Designing a minibinder against a TITAN-like protein from Lamiales

This site posed a problem of mixed chemistry. The target, a TITAN-like protein from Lamiales (possibly just one domain of it), presented aromatic and aliphatic side chains right beside charged ones, spread over helices, strands and loops. A binder had to cover the greasy parts without stranding nearby charges. All structures and outcomes here were predicted by a model rather than measured, and real binding may differ.

Target sequence: MADQFQKKRPNPNNNKNAKKKNSEQHEFEFCQVCKLNHNKGRRHIYFPSHKNSLSSLLMRFQSKLSDVKFFVKTPIILRPEHADRSCLWCIFCDCDILELDSTFACGNAIRHLASEEHWKRVKGFMWKHGGEKDRVDSFRISEADFAKVNFELRS

Starting binder, 78 residues: RRLSRAERRRREAEEALERFRRLKREYAAQGGAGSAELDEAEAEIERRLEEDIDDEDSLPLVFLIVQYWIARLEQRLQ

Structure prediction before any mutation:
Amino acid sequence: MADQFQKKRPNPNNNKNAKKKNSEQHEFEFCQVCKLNHNKGRRHIYFPSHKNSLSSLLMRFQSKLSDVKFFVKTPIILRPEHADRSCLWCIFCDCDILELDSTFACGNAIRHLASEEHWKRVKGFMWKHGGEKDRVDSFRISEADFAKVNFELRS
Amino acid sequence: RRLSRAERRRREAEEALERFRRLKREYAAQGGAGSAELDEAEAEIERRLEEDIDDEDSLPLVFLIVQYWIARLEQRLQ
């Protein structure tokens, strides 16, 4: 039970020994990548199951990003009857991106994925879960691509 | 009979794909250039529909992409 399930755990007899995190016991915490509770602290991110879950999750996000990038290059007016169907969940920011007030298909999604806040959240997510930091730009829209969309909208 | 939101979105995307296929065949029959581009587009749409059959937010994206290709084919078939 205690090894793979939720378990209330008092701090192991530690006076303010948070810096002594080398003990083998950690508080149980939820991993949003694996959808599991564990008590392995940072070692968890090196487990093969975590690495596989992370890879799958990032690959699915790249598919969505690719779909959105299609509309960066191909601005299409979003028809009102399609607007309420458009919702993108960003796992890095843990938010839904709606297009109810958008003029163009994926307009709000593009703006979000190009934002500084999203960029910071991707960086934090990759560090937290053991992702490759060199891949952070692979999960965002570059400022140059975003400027191209805005420029064409104003023309 | 009412369909769920996910069932309605899936039906719409599948119907759009079928319309795209019909227009693609008509374009090819007229000697249309760019068949490799259209074949790649069709294959990608099919792959995305199989991956995302239960993913509600992905189906509307695929639908909009298909509508783009339909519009391009309709313009070329004038």

The starting design docked mainly through its third helix, where Leu61, Phe63, Leu64, Ile65 and Tyr68 lay across a target surface that included Phe70, Phe71, Ile76 and His82. Binder Glu12, Arg48 and Asp57 formed salt bridges with target Arg85, Asp67 and Lys64, respectively. Each trial changed the best binder so far, the current lead, and was compared with it.

1. Changing leucine 61 to methionine left predicted binding unchanged. The leucine had rested against target Asp67, and the longer, flexible methionine also reached target Val68 and Cys106. The extra reach brought no clear benefit, so leucine stayed.

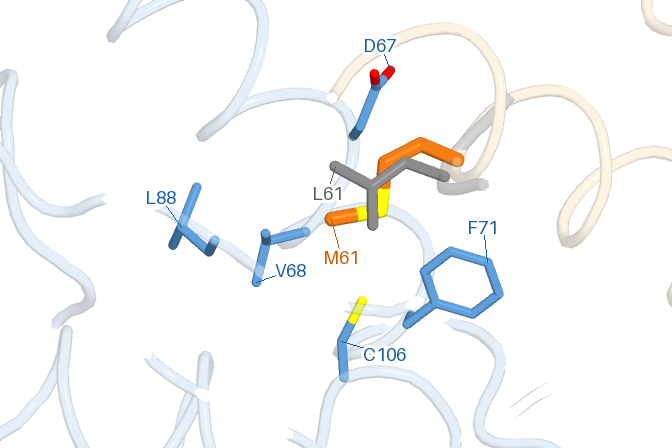
Leucine 61 to methionine near target Asp67, Val68 and Cys106, with the old side chain in gray, the new one in orange and target residues in blue. Throughout, dashed lines are the polar contacts of just the one model drawn; some don't hold up in repeat predictions, and the text doesn't count them.

2. Proline 60 to phenylalanine improved predicted binding and became the current lead. Early in the third helix, proline had only grazed target Arg85. The phenylalanine lay against target His82, and binder Trp69 picked up target Phe70. A broad aromatic ring plausibly covered more surface, and removing proline may also have eased the helix geometry.

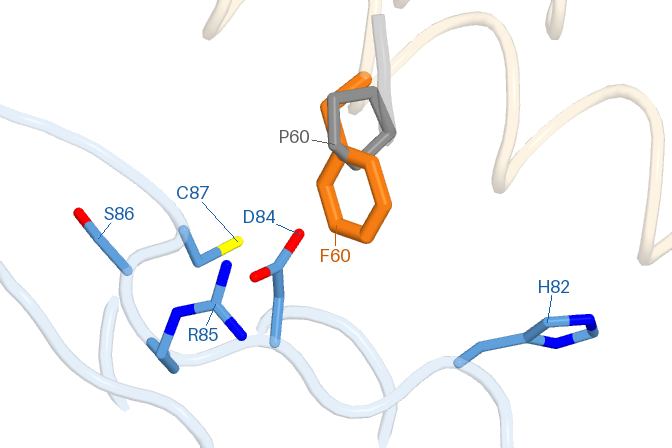
Proline 60 to phenylalanine beside target His82 and Arg85.

3. With leucine 64 to asparagine, the design fell far behind in the prediction and was dropped. The leucine had nestled against target Phe71 and His82, whereas the variant could not be placed on the target with confidence. A small polar amide was probably a poor cover for that aromatic surface.

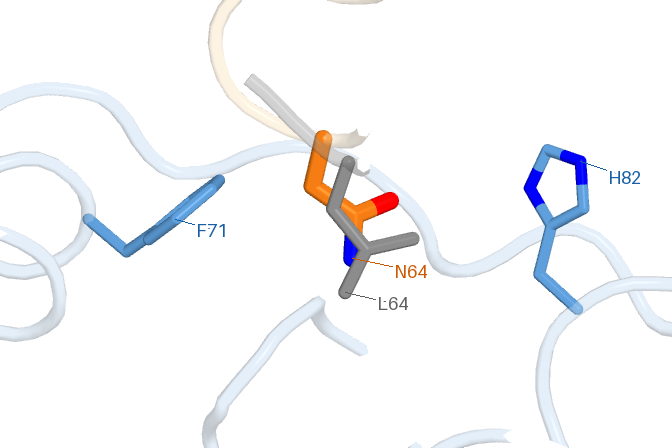
Leucine 64 to asparagine next to target Phe71 and His82.

4. Aspartate 57 to glutamate, together with leucine 64 to arginine, was predicted to destabilize the complex severely, and neither was kept. Binder Asp57 had paired with target Lys64, touched target Leu88 and hydrogen-bonded to the backbone of target Trp89, while binder Leu64 had covered target Phe71 and His82. No reliable binding arrangement emerged afterwards. Putting a charge against Phe71 looked costly, but this trial alone could not separate the changes.

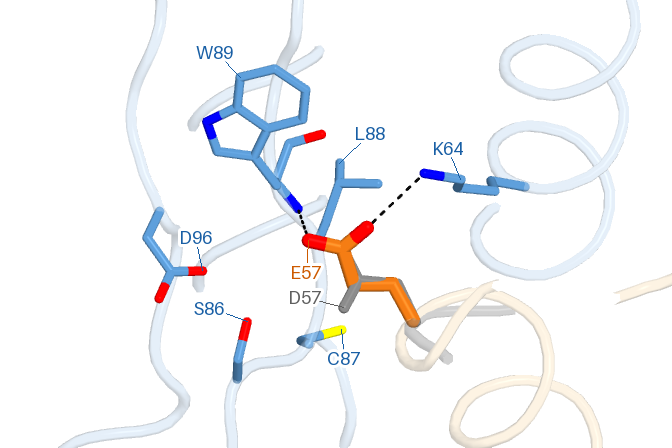
Aspartate 57 to glutamate among target Lys64, Leu88 and Trp89.

5. Arginine 9 to glutamate came out ahead in the prediction and was carried forward. This first-helix arginine had made no lasting contact with the target. The glutamate formed a salt bridge with target Arg85, and binder Phe63 settled against that same arginine. Offering it an opposite charge was the likely benefit.

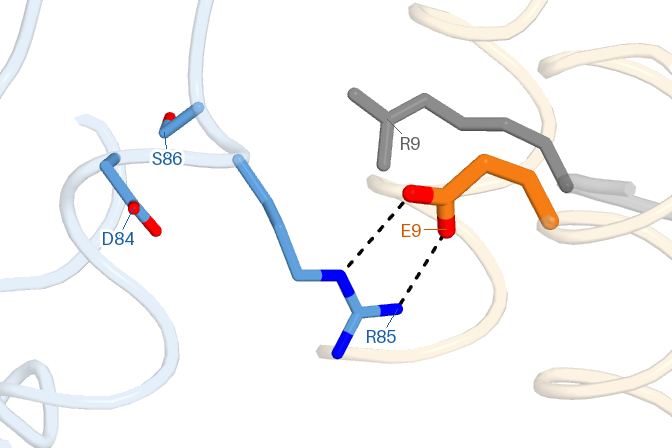
Arginine 9 to glutamate near target Arg85.

6. Predicted binding held steady when isoleucine 65 was changed to alanine, and the current lead stood. Isoleucine had touched target Asp67, Phe70 and Phe71, while alanine kept only Phe70. The lost contacts apparently contributed little.

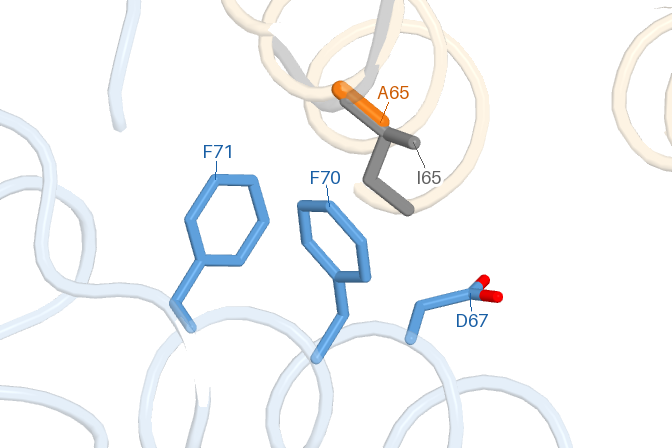
Isoleucine 65 to alanine facing target Asp67, Phe70 and Phe71.

7. Serine 58 to asparagine plus valine 62 to phenylalanine made no real difference to predicted binding, so both were set aside. The serine had skimmed target Lys64 and Asp67, and the asparagine leaned on Lys64. Position 62 only brushed target Asp67 with either side chain, which suggested that it lay at the interface's edge.

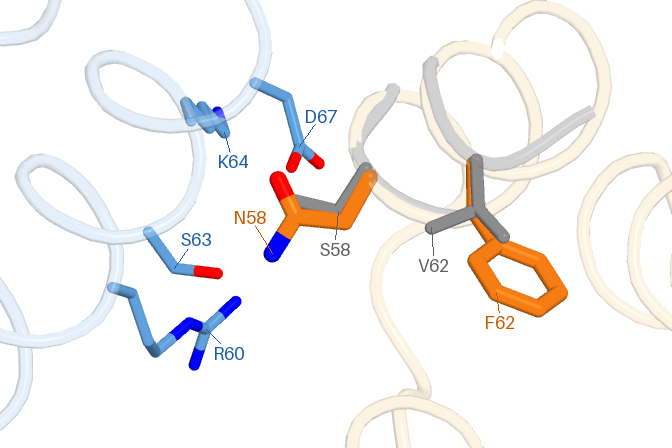
Serine 58 to asparagine and valine 62 to phenylalanine near target Lys64 and Asp67.

8. Leucine 61 to isoleucine came out level in the prediction and was not adopted. The branched isomer kept target Asp67 but traded target Val68 for Cys106, seemingly an even exchange of nonpolar contact.

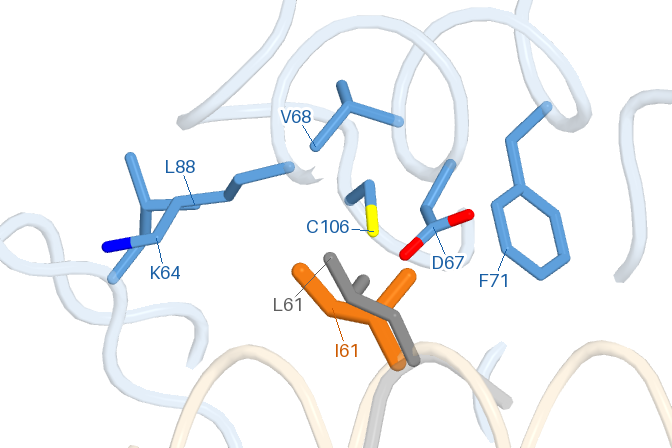
Leucine 61 to isoleucine beside target Asp67, Val68 and Cys106.

9. Changing aspartate 57 to asparagine reduced predicted binding, so aspartate remained. The amide hydrogen-bonded to target Ser86 and Asp96 and lay along target Cys87, Leu88 and Trp89, but the salt bridge to target Lys64 and the hydrogen bond to the Trp89 backbone were gone. Nearer target Arg85, binder Glu12 gained a salt bridge, binder Arg8 brought a like charge close and binder Phe63 lost contact. Since the two side chains are similar in size, the missing charge was the likeliest cause.

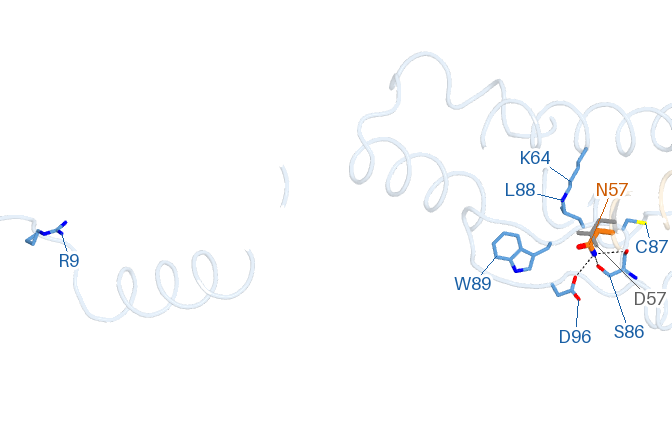
Aspartate 57 to asparagine among target Lys64, Ser86, Trp89 and Asp96.

10. Leucine 61 to tyrosine left predicted binding about where it was, and leucine was retained. The ring preserved the contacts with target Asp67 and Val68 and added Cys106. There appeared to be room for bulk here, but no reward for it.

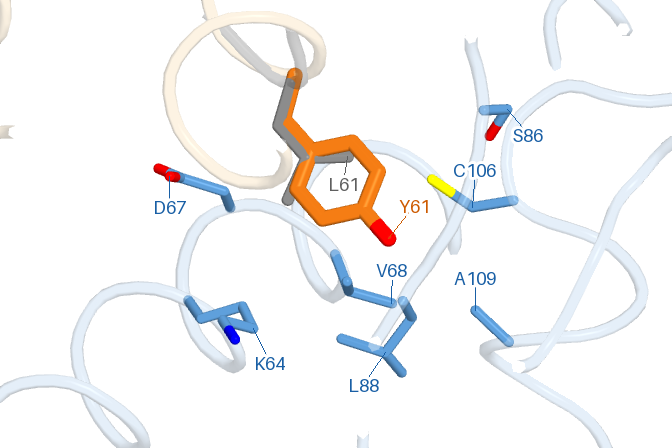
Leucine 61 to tyrosine against target Asp67, Val68 and Cys106.

11. Phenylalanine 63 to arginine was predicted to destabilize the complex and was discarded. The ring had rested on target His82 and Arg85, whereas arginine scarcely reached His82. Binder Glu9 lost its salt bridge to Arg85, and binder Phe60 came away from both target residues. Binder Leu61 gained contact with target Lys64 and Leu88, but that evidently did not offset the disruption around Arg85.

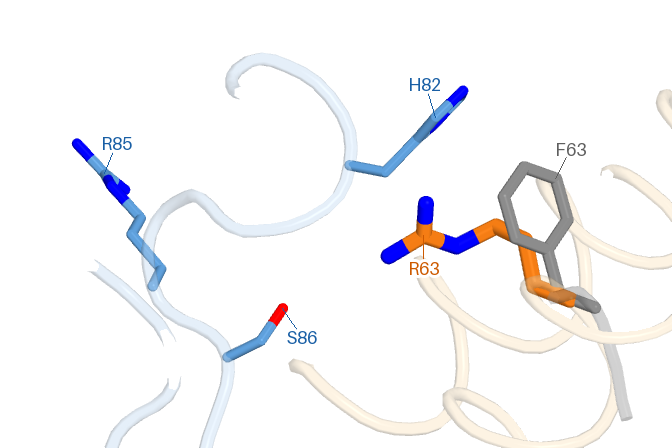
Phenylalanine 63 to arginine near target His82 and Arg85.

12. Leucine 61 to methionine, now on a lead carrying Phe60 and Glu9, came out behind in the prediction and was not kept. Methionine retained target Asp67 and Val68 and added Cys106, ending with the same partners as in trial 1. The contacts did not explain the decline.

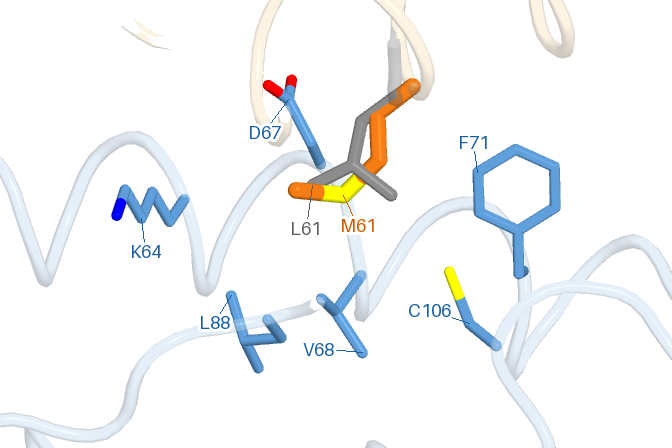
Leucine 61 to methionine near target Asp67, Val68 and Cys106.

13. Aspartate 57 to glutamate on its own left predicted binding essentially unchanged, and the current lead was retained. Glutamate preserved the salt bridge to target Lys64, the Trp89 backbone hydrogen bond and the Leu88 contact, and also touched target Cys87, while binder Leu61 slipped off target Val68. Charge seemed to matter more than length. This also pointed to the arginine at binder position 64 as the problem in trial 4, although the lead had changed since then.

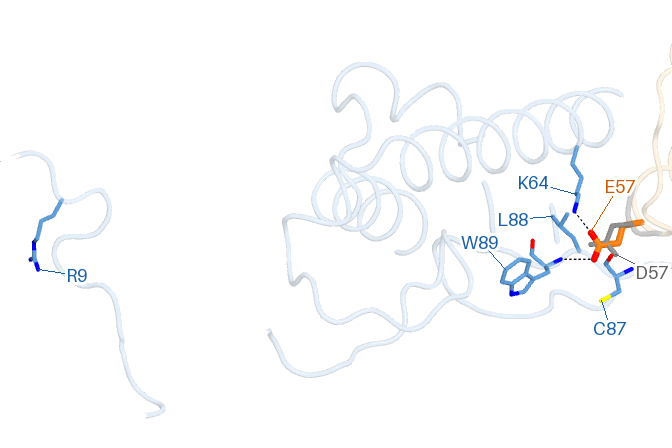
Aspartate 57 to glutamate beside target Lys64, Cys87, Leu88 and Trp89.

14. Glutamate 12 to arginine and alanine 71 to isoleucine together improved predicted binding, and both entered the current lead. Binder Glu12 had by then only glanced target Arg85, and the arginine lay against it despite their like charges. Binder Ala71 had had no consistent partner, whereas isoleucine reached target Ile76. Binder Leu61 also gained target Lys64. The new hydrophobic pairing was chemically easier to rationalize, but arginines can stack, and neither change was tested alone.

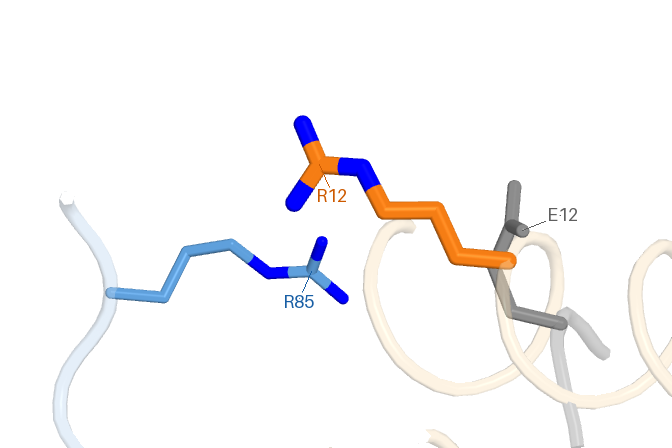
Glutamate 12 to arginine next to target Arg85.

15. On this lead, phenylalanine 63 to arginine came out about even in the prediction, and phenylalanine stayed. The ring's packing on target His82 and Arg85 gave way to a hydrogen bond with His82 and a salt bridge with target Asp84. Binder Arg12 moved from Arg85 to pair with Asp84, and binder Gln67 hydrogen-bonded to His82, though binder Glu9 came close to Asp84's like charge. Unlike in trial 11, Glu9 did not lose its bridge to Arg85, and the new polar network may have compensated for the ring.

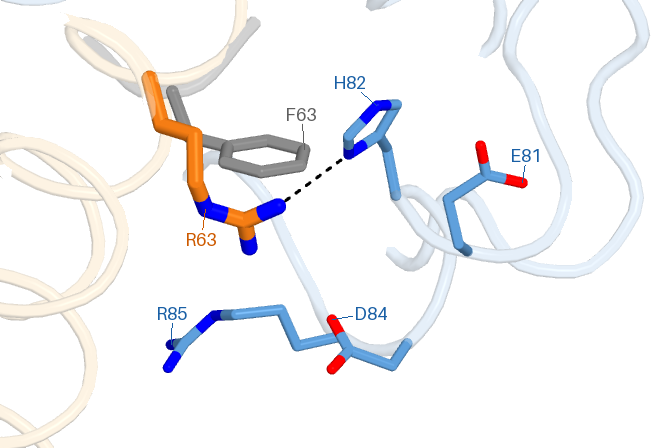
Phenylalanine 63 to arginine among target His82, Asp84 and Arg85.

16. Predicted binding was reduced by leucine 64 to glutamate, which was rejected. Leucine had covered target Phe71 and Ala105. Glutamate still touched Phe71 and hydrogen-bonded to target His82, but left Ala105, and binder Asp55 lost its salt bridge to target Lys64. As with asparagine and arginine, a polar group seemed ill suited to this greasy spot.

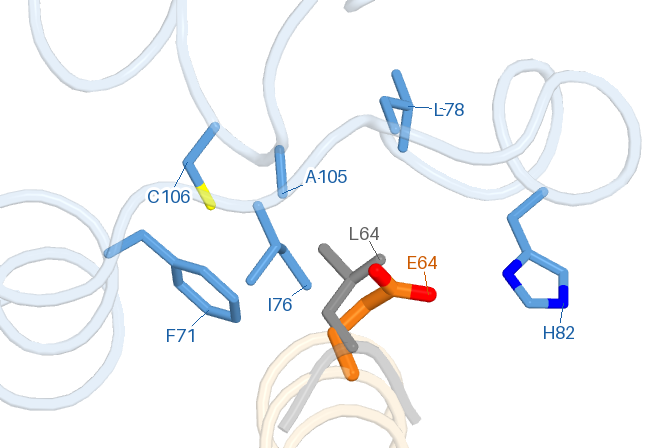
Leucine 64 to glutamate near target Phe71, His82 and Ala105.

17. Aspartate 57 to methionine sharply reduced predicted binding and went no further. Methionine lay against target Ser86, Cys87 and Leu88 and removed a like-charge approach to target Asp96. However, it gave up the salt bridge to target Lys64 and the hydrogen bonds to Ser86 and the Trp89 backbone. It probably fared worse than asparagine because it offered neither a charge nor good hydrogen bonding.

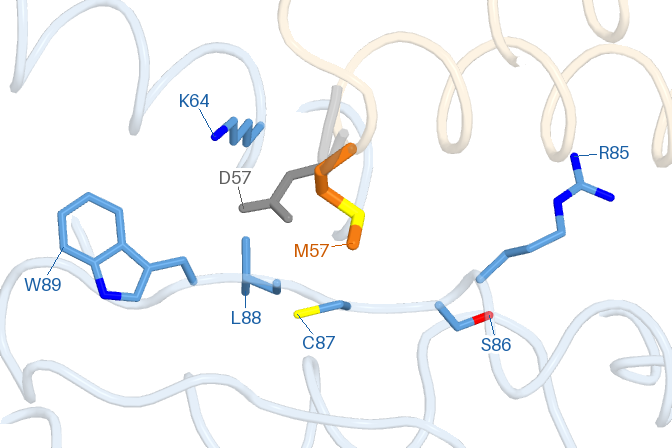
Aspartate 57 to methionine among target Lys64, Ser86, Cys87 and Leu88.

18. Isoleucine 65 to phenylalanine was predicted to stabilize the complex and became the current lead. Where isoleucine had touched target Asp67, Phe70 and Phe71, the ring engaged only Phe70. Binder Glu56 gained target Ser86 as binder Phe60 left it, and binder Tyr68 lost target Thr74. Alanine had kept the same single partner without any gain, so ring-on-ring packing was a plausible explanation.

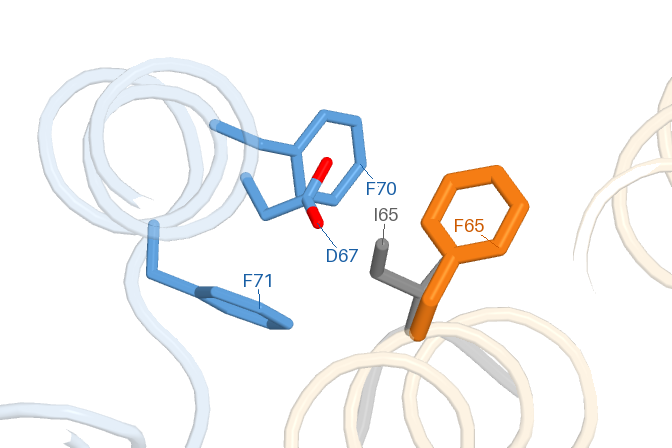
Isoleucine 65 to phenylalanine facing target Asp67, Phe70 and Phe71.

19. Phenylalanine 63 to arginine, with Phe65 in place, fell far behind in the prediction and was dropped. Packing on target His82 and Arg85 was replaced by a salt bridge to target Asp84, which binder Arg12 also paired with after leaving Arg85. Binder Glu9 lost its bridge to Arg85, hydrogen-bonded to target Ser86 and approached Asp84's like charge, while binder Glu56 left Ser86. Both setbacks with this change involved losing the Glu9 bridge, which suggested a cause without explaining their different sizes.

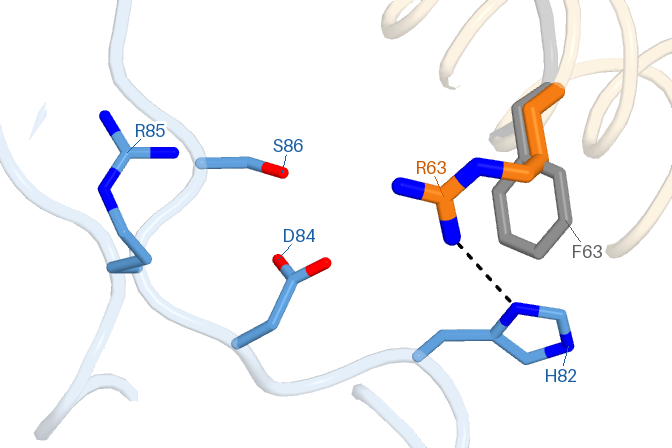
Phenylalanine 63 to arginine beside target His82, Asp84, Arg85 and Ser86.

The best design overall came from trial 18 and carried Glu9, Arg12, Phe60, Phe65 and Ile71. It came out far ahead of the start in the prediction, with a confidently modelled interface.

Final binder: RRLSRAERERRRAEEALERFRRLKREYAAQGGAGSAELDEAEAEIERRLEEDIDDEDSLFLVFLFVQYWIIRLEQRLQ

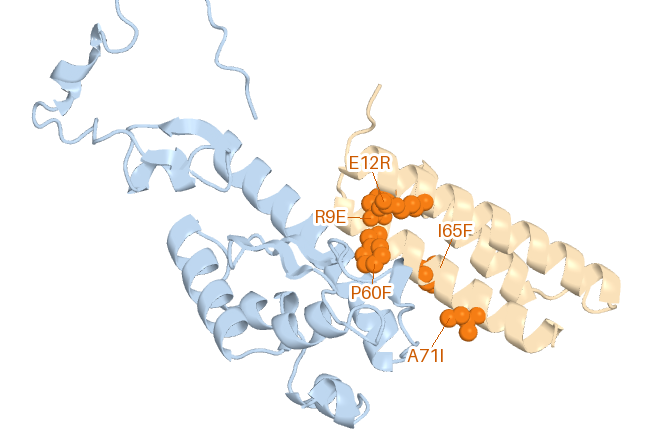
The final complex, with the target in pale blue, the binder in pale orange and side chains that differ from the start as orange spheres.

For this target, the predictions favored a helix anchored by an acid and a hydrophobic side chain. Binder position 57 needed aspartate or glutamate to meet target Lys64 and the Trp89 backbone, and position 64 did best with leucine against target Phe71 and Ala105. Around target Arg85 and His82, they favored glutamate at binder position 9 and phenylalanines at 60 and 63. At the helix's far end, phenylalanine at 65 suited target Phe70, and binder Tyr68 and Ile71 covered target Ile76, although Ile71 shared its credit with Arg12. Nothing tried at binder positions 58, 61 or 62 helped. The changes to avoid, by these predictions, were a neutral residue at 57, a polar or charged one at 64, and arginine at 63, which at best broke even.